Researcher: The target is an ESX-1 secretion-associated protein from Mycobacteroides abscessus.

Target sequence: MMGISPKLAFDPVELDDHATRIERAAAELVEKHSAAHAGISQAVPGLGSGMAASALREQLSEWESETPRLAGDLAAHAQYHRSSKNELVAQDDKNRAKFDGVDGQQAG

Starting binder: MSLEESFEKLKKALEKEENPEKGKKILEEVTKYSKLHSVAIDLVEKGNPVEVDEKALEELEEILKE

A model of the two together, with the target as the first chain:
Amino acid sequence: MMGISPKLAFDPVELDDHATRIERAAAELVEKHSAAHAGISQAVPGLGSGMAASALREQLSEWESETPRLAGDLAAHAQYHRSSKNELVAQDDKNRAKFDGVDGQQAG
Amino acid sequence: MSLEESFEKLKKALEKEENPEKGKKILEEVTKYSKLHSVAIDLVEKGNPVEVDEKALEELEEILKE
């Protein structure tokens, strides 16, 4: 019922690996933004056109808000992978408990 | 203004720059980072929380190495 597409891979190891790589990528994105921002900011005074300088400042301003948001979205995406991994592990443990005859219902 | 609209505006302004050496260096930096944003956005927007998209992640990792 919970539709999982035929191409979905519920491999806890892959989900965890993906999450780690995404978290690393988010940190690197922030670092790349800082480097780009510094390099572009240093180049602005050398421009001969006020339109180019103004456009660069607008671009930098857009990135100042967008980069943290995107890094947060990447981090949230990584957390979703880890939560999915934890759910798969928990469901597998629950299924094994039912197979082994462990039954909390009779305790209640 | 979207990041795509802002980038196109900047690209047009840099093409009008009288000193092409200065415009070229800046455009390279802006283009690289704009592409990085686009690939990361695609990963987030097209991604499924329970599905690994190895190709999209590899693309992002490759751009980050540039």

Modeller: All structures and binding outcomes here are computational predictions, not measurements.

Researcher: Round 1 is E51Y, in a binder loop where the glutamate rests against target K7. What happens?

Modeller: Predicted affinity is about the same, so the parent sequence stays. The tyrosine only grazes target H81, and binder V50 and V52 lose some contacts. The ring seems to find no useful pocket.

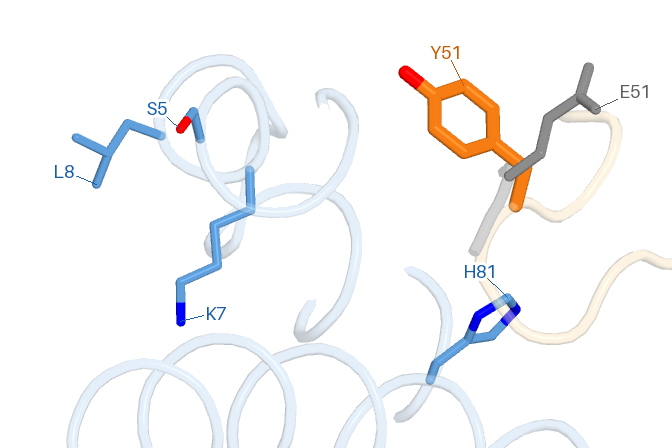
E51Y near target K7, L8 and H81, with the old side chain gray, the new one orange and target residues blue. In every panel, a dashed line is a polar contact in that particular model; the discussion ignores those that don't recur across predictions.

Researcher: And K16V+I41L+E61R+E66R? Binder I41 touches target L70, E61 forms a salt bridge with target R21, E66 brushes target K32, and K16 has no steady partner.

Modeller: That is a large predicted loss, and the binder cannot be placed reliably. Arginine at 61 may repel target R21, but no mutation is isolated.

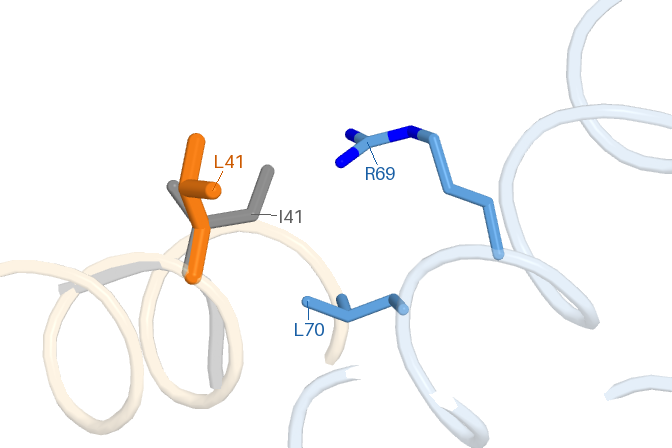
I41L beside target R69 and L70.

Researcher: What about L64F alone? This helix 3 leucine lies against target A25 and E28, its backbone hydrogen-bonded to target K32.

Modeller: It ranks worse. Phenylalanine keeps those contacts and leans on target K32, but binder V52 and L57 lose some packing. The bulkier ring may disturb how helix 3 sits.

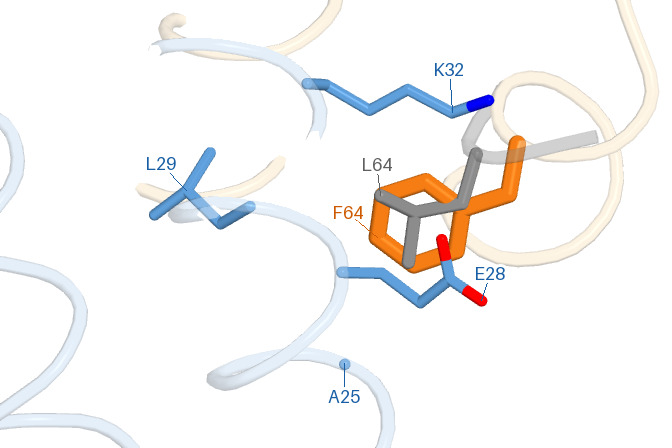
L64F with target A25, E28, L29 and K32.

Researcher: Round 4 is I41D+V44K+G47L+L64D. In helix 2, I41 meets target L70 and V44 meets target D73 and L74. G47 skims target H77, and L64 sits as before.

Modeller: Predicted affinity is lower, and the binder shifts. K44 pairs with target D73 but approaches the like-charged R69. D41 has no steady contact, and D64 touches only target K32. Putting charges in place of these hydrophobic side chains probably costs packing.

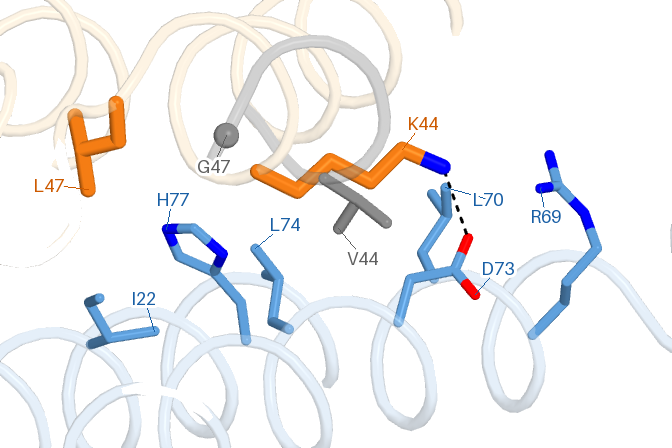
V44K and G47L near target R69, D73, L74 and H77.

Researcher: How does L43H+E54Q+L57Y+L60Y fare? L43 brushes target L74 and H77. In helix 3, E54 bonds to target H18 and R21, L57 lies against both and I22, and L60 covers target A25.

Modeller: It is far less likely to bind, by the model, with no dependable placement. Glutamine cannot keep the salt bridge to target R21, and the tyrosines may crowd the helix.

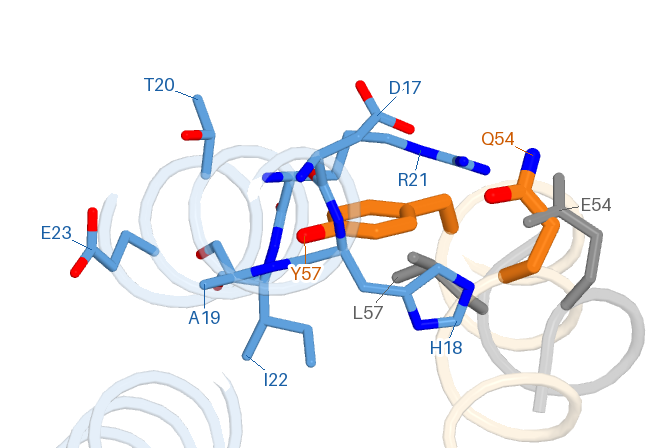
L57Y and E54Q, overlaid on the parent sequence's pose, near target H18, R21 and I22.

Researcher: What does E17D do? This loop glutamate touches target L47 and hydrogen-bonds to the backbone of target G48 and S49.

Modeller: The ranking hardly moves, so it is not kept. The shorter aspartate preserves both backbone bonds and adds another to target S49, while binder K22 loses its bond to target G46. These changes may cancel.

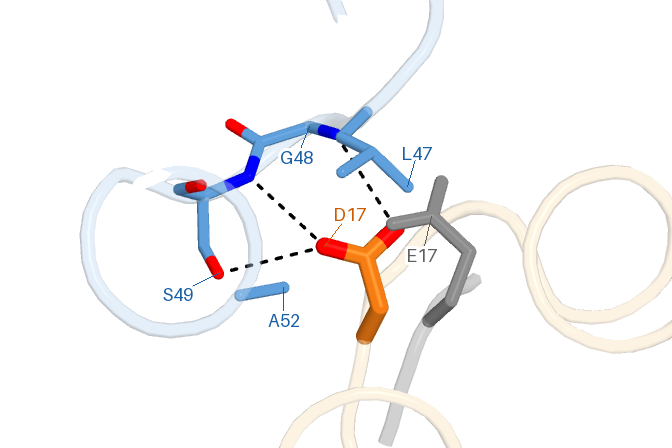
E17D beside target L47, G48, S49 and A52.

Researcher: Round 7 is E29F+V30L+G47Y+V52N. E29 and V30 meet target I40, V30 also meets target W63, G47 skims target H77, and V52 contacts target E14, L15 and H18.

Modeller: It ranks far worse. The complex is too uncertain for contacts to explain why, though crowding around target I40 is plausible.

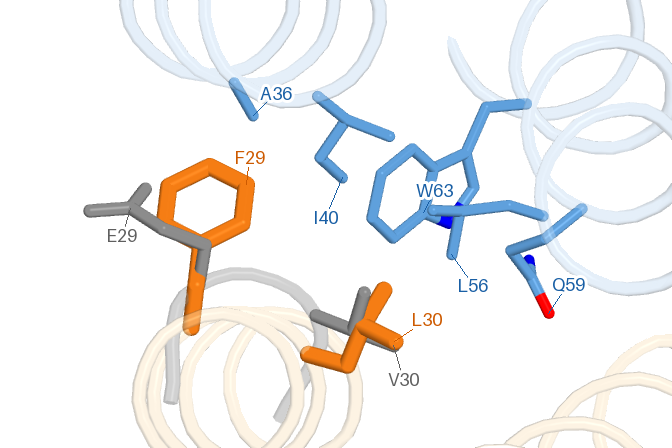
V30L and E29F near target A36, I40 and W63.

Researcher: And L36N+I41P+E54I+L57V? L36 lies against target L29 and K32, I41 against target L70, and E54 and L57 engage target H18 and R21.

Modeller: Predicted affinity is far lower, and no trustworthy arrangement emerges. Proline may distort helix 2, and isoleucine cannot supply E54's polar bonds, but their shares are unknown.

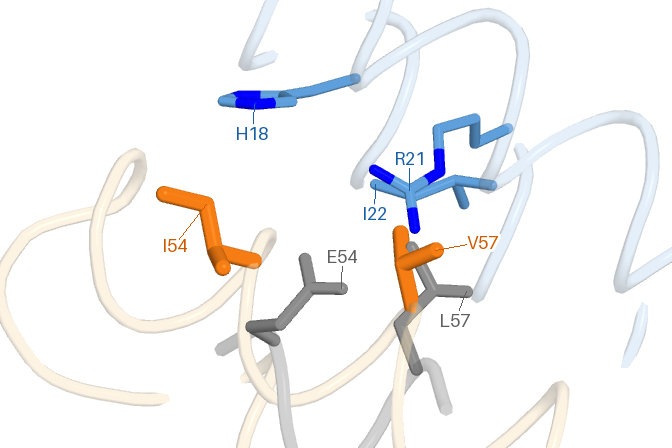
L57V and E54I with target H18, R21 and I22.

Researcher: Next is L14G+S34K+V50I+E66D. Loop residue V50 contacts target F10 and S84. The others make glancing contacts: L14 with target L47 and A52, S34 with target W63, and E66 with target K32.

Modeller: This is a predicted loss. I50 keeps valine's partners and D66's backbone bonds to target K32, but G14 and K34 have no steady contacts. Flexible glycine may loosen helix 1, where L3 and L10 also lose packing.

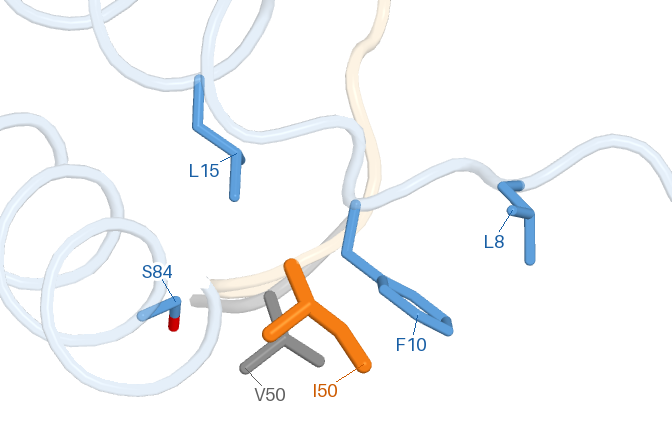
V50I among target L8, F10, L15 and S84.

Researcher: Round 10 is L10A+E17D+I41R+D53S. In helix 1, L10 contacts target A55, L56 and Q59. E17 holds the target loop at G48 and S49, I41 meets target L70, and loop residue D53 grazes target H18.

Modeller: It ranks better and becomes the parent sequence. R41 still touches target L70 and forms salt bridges with target E66 and D73, despite nearby R69. S53 hydrogen-bonds to target H18, H77 and H81. A10 keeps only target A55, and D17 just brushes target S49. The new polar contacts may outweigh the lost packing, though no single mutation can take the credit.

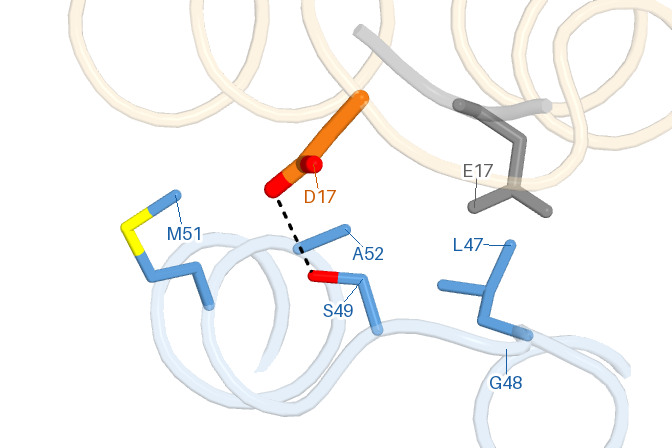
E17D near target L47, G48, S49, M51 and A52.

Researcher: What about H37I? In this parent sequence, the helix 2 histidine touches target L70.

Modeller: Predicted affinity is higher, and H37I is carried forward. Isoleucine reaches target W63, E66 and L70, although binder R41 loses its bridge to target D73. A nonpolar side chain probably suits the tryptophan and leucine better than a polar ring does.

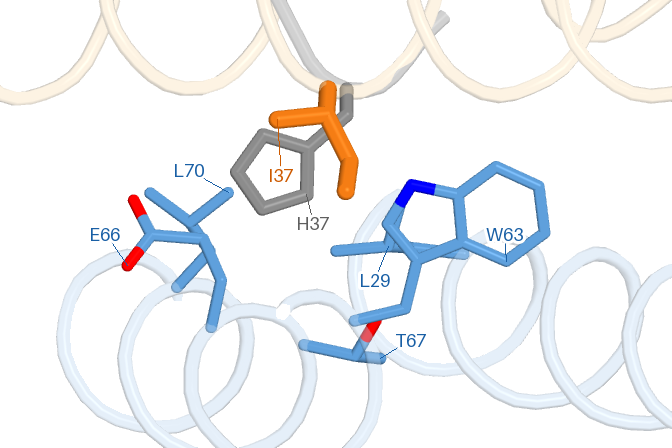
H37I with target W63, E66, T67 and L70.

Researcher: And E18Y? That loop glutamate only skims target G48.

Modeller: It is much less likely to bind, by the model. Tyrosine settles against target L47, but binder D17 loses the bonds it makes in the parent sequence to the backbone of target G48 and S49. Binder K22 also loses its bond to target A43. The ring may pull the loop out of position.

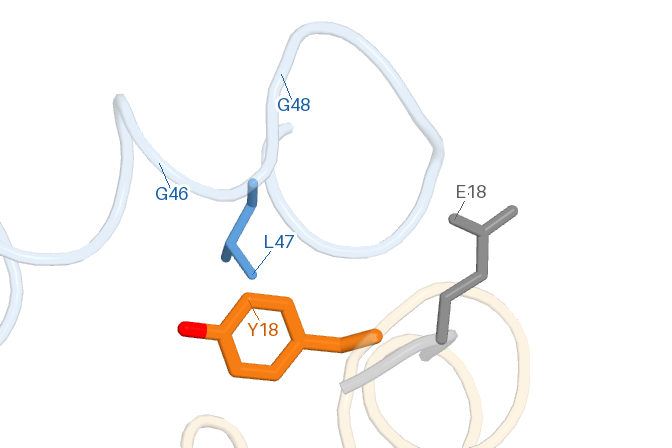
E18Y beside target G46, L47 and G48.

Researcher: Round 13 is V30S+E51S+V52A+E61L. V30 contacts target I40, Q59 and W63. E51 now engages target A9, F10 and H81, V52 engages target H18, I22 and H81, and E61 pairs with target R21.

Modeller: The predicted loss is large. S30 hydrogen-bonds to target Q59 and still touches W63, but leaves I40. S51 and A52 have no steady partners, and L61 gives up the salt bridge. Several anchors apparently weaken together.

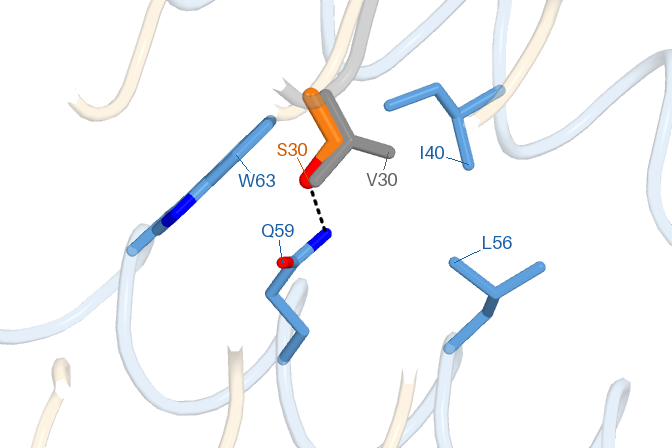
V30S among target I40, L56, Q59 and W63.

Researcher: How about L36V+V44Q+E51A+V52H? L36 meets target L29 and K32, V44 meets target D73, L74 and H77, and E51 and V52 sit as just described.

Modeller: It ranks worse. V36 merely grazes target L29, Q44 contacts target L70 and D73, A51 keeps only target F10, and H52 has no steady contact. Poorer packing along helix 2 and the following loop is a likely cause.

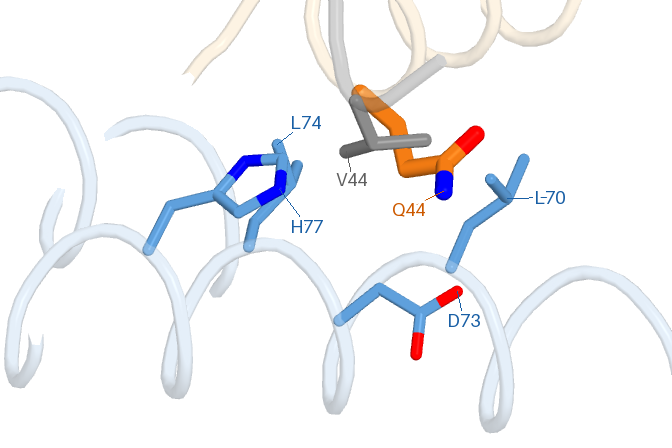
V44Q with target L70, D73, L74 and H77.

Researcher: Round 15 is I26L+Y33K+I37H+V50G. In helix 2, I26 contacts target A43, L47 and L56, while Y33 spans target L29, K32, H33, A36 and W63 and hydrogen-bonds to T67. I37 meets target W63, E66 and L70, and V50 touches target Y80.

Modeller: Predicted affinity is much lower. L26 and H37 keep their predecessors' partners, and H37 bonds to target T67. However, K33 loses target L29, K32 and T67, and G50 leaves target Y80. Losing the broad aromatic ring plausibly hurts, as may undoing H37I.

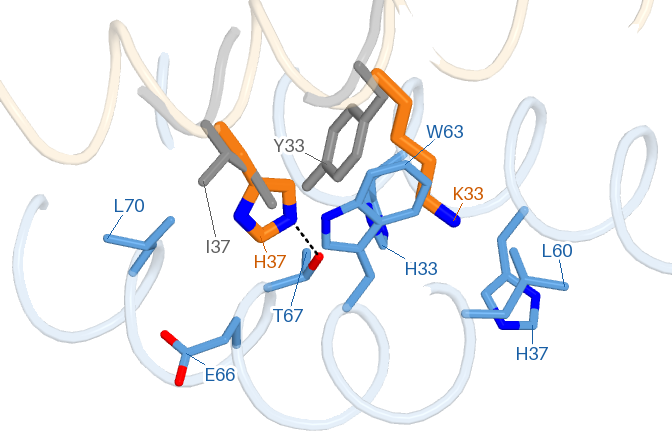
Y33K and I37H near target H33, W63, T67 and L70.

Researcher: What does S6R do? This helix 1 serine lightly contacts target A55, E58, Q59 and E62.

Modeller: It is less likely to bind, by the model. Arginine forms salt bridges with target E58 and E62, while binder V30 loses target Q59. The contacts do not clearly explain the result, though exposed salt bridges often add little.

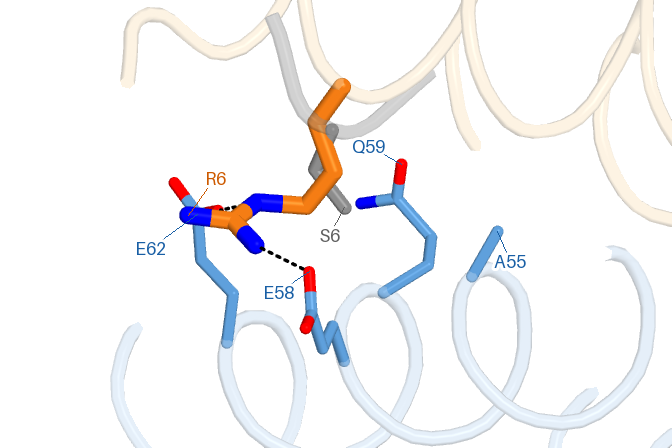
S6R beside target A55, E58, Q59 and E62.

Researcher: Which design is best overall?

Modeller: The one from round 11, carrying L10A+E17D+H37I+I41R+D53S. It ranks far better than the start, and its interface is predicted with confidence.

Final binder: MSLEESFEKAKKALEKDENPEKGKKILEEVTKYSKLISVARDLVEKGNPVEVSEKALEELEEILKE

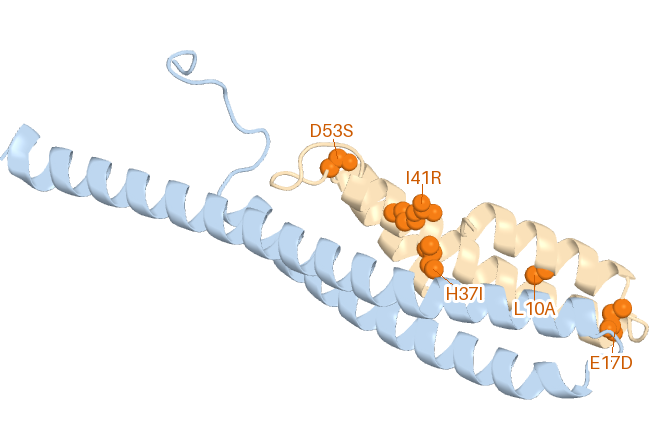
The final complex, with the target pale blue, the binder pale orange and side chains that differ from the start as orange spheres.

Researcher: So what does this target want from a binder?

Modeller: The predictions favor a hydrophobic face on helix 2, with aliphatic residues at 26, 30, 36, 37 and 44 and tyrosine at 33, covering target L29, I40, L56, W63, L70 and L74. Isoleucine at 37 has the clearest support because it was changed alone. Helix 3 adds leucines at 57, 60 and 64, along target I22 and A25.

Around that core, the favored design has acids at 54 and 61 facing target R21, and arginine at 41 facing target E66. In the loops, either acid at 17 can bond to the backbone of target G48 and S49, while binder E51 and V52 engage target F10, H18 and H81. Much of this rests on combined mutations, including the support for A10, R41 and S53.

The predictions disfavor tyrosine at 18, phenylalanine at 64 and arginine at 6, each of which adds local contact while others are lost. More tentatively, they argue against proline or glycine within the helices, and against shrinking the hydrophobic core residues or making them polar.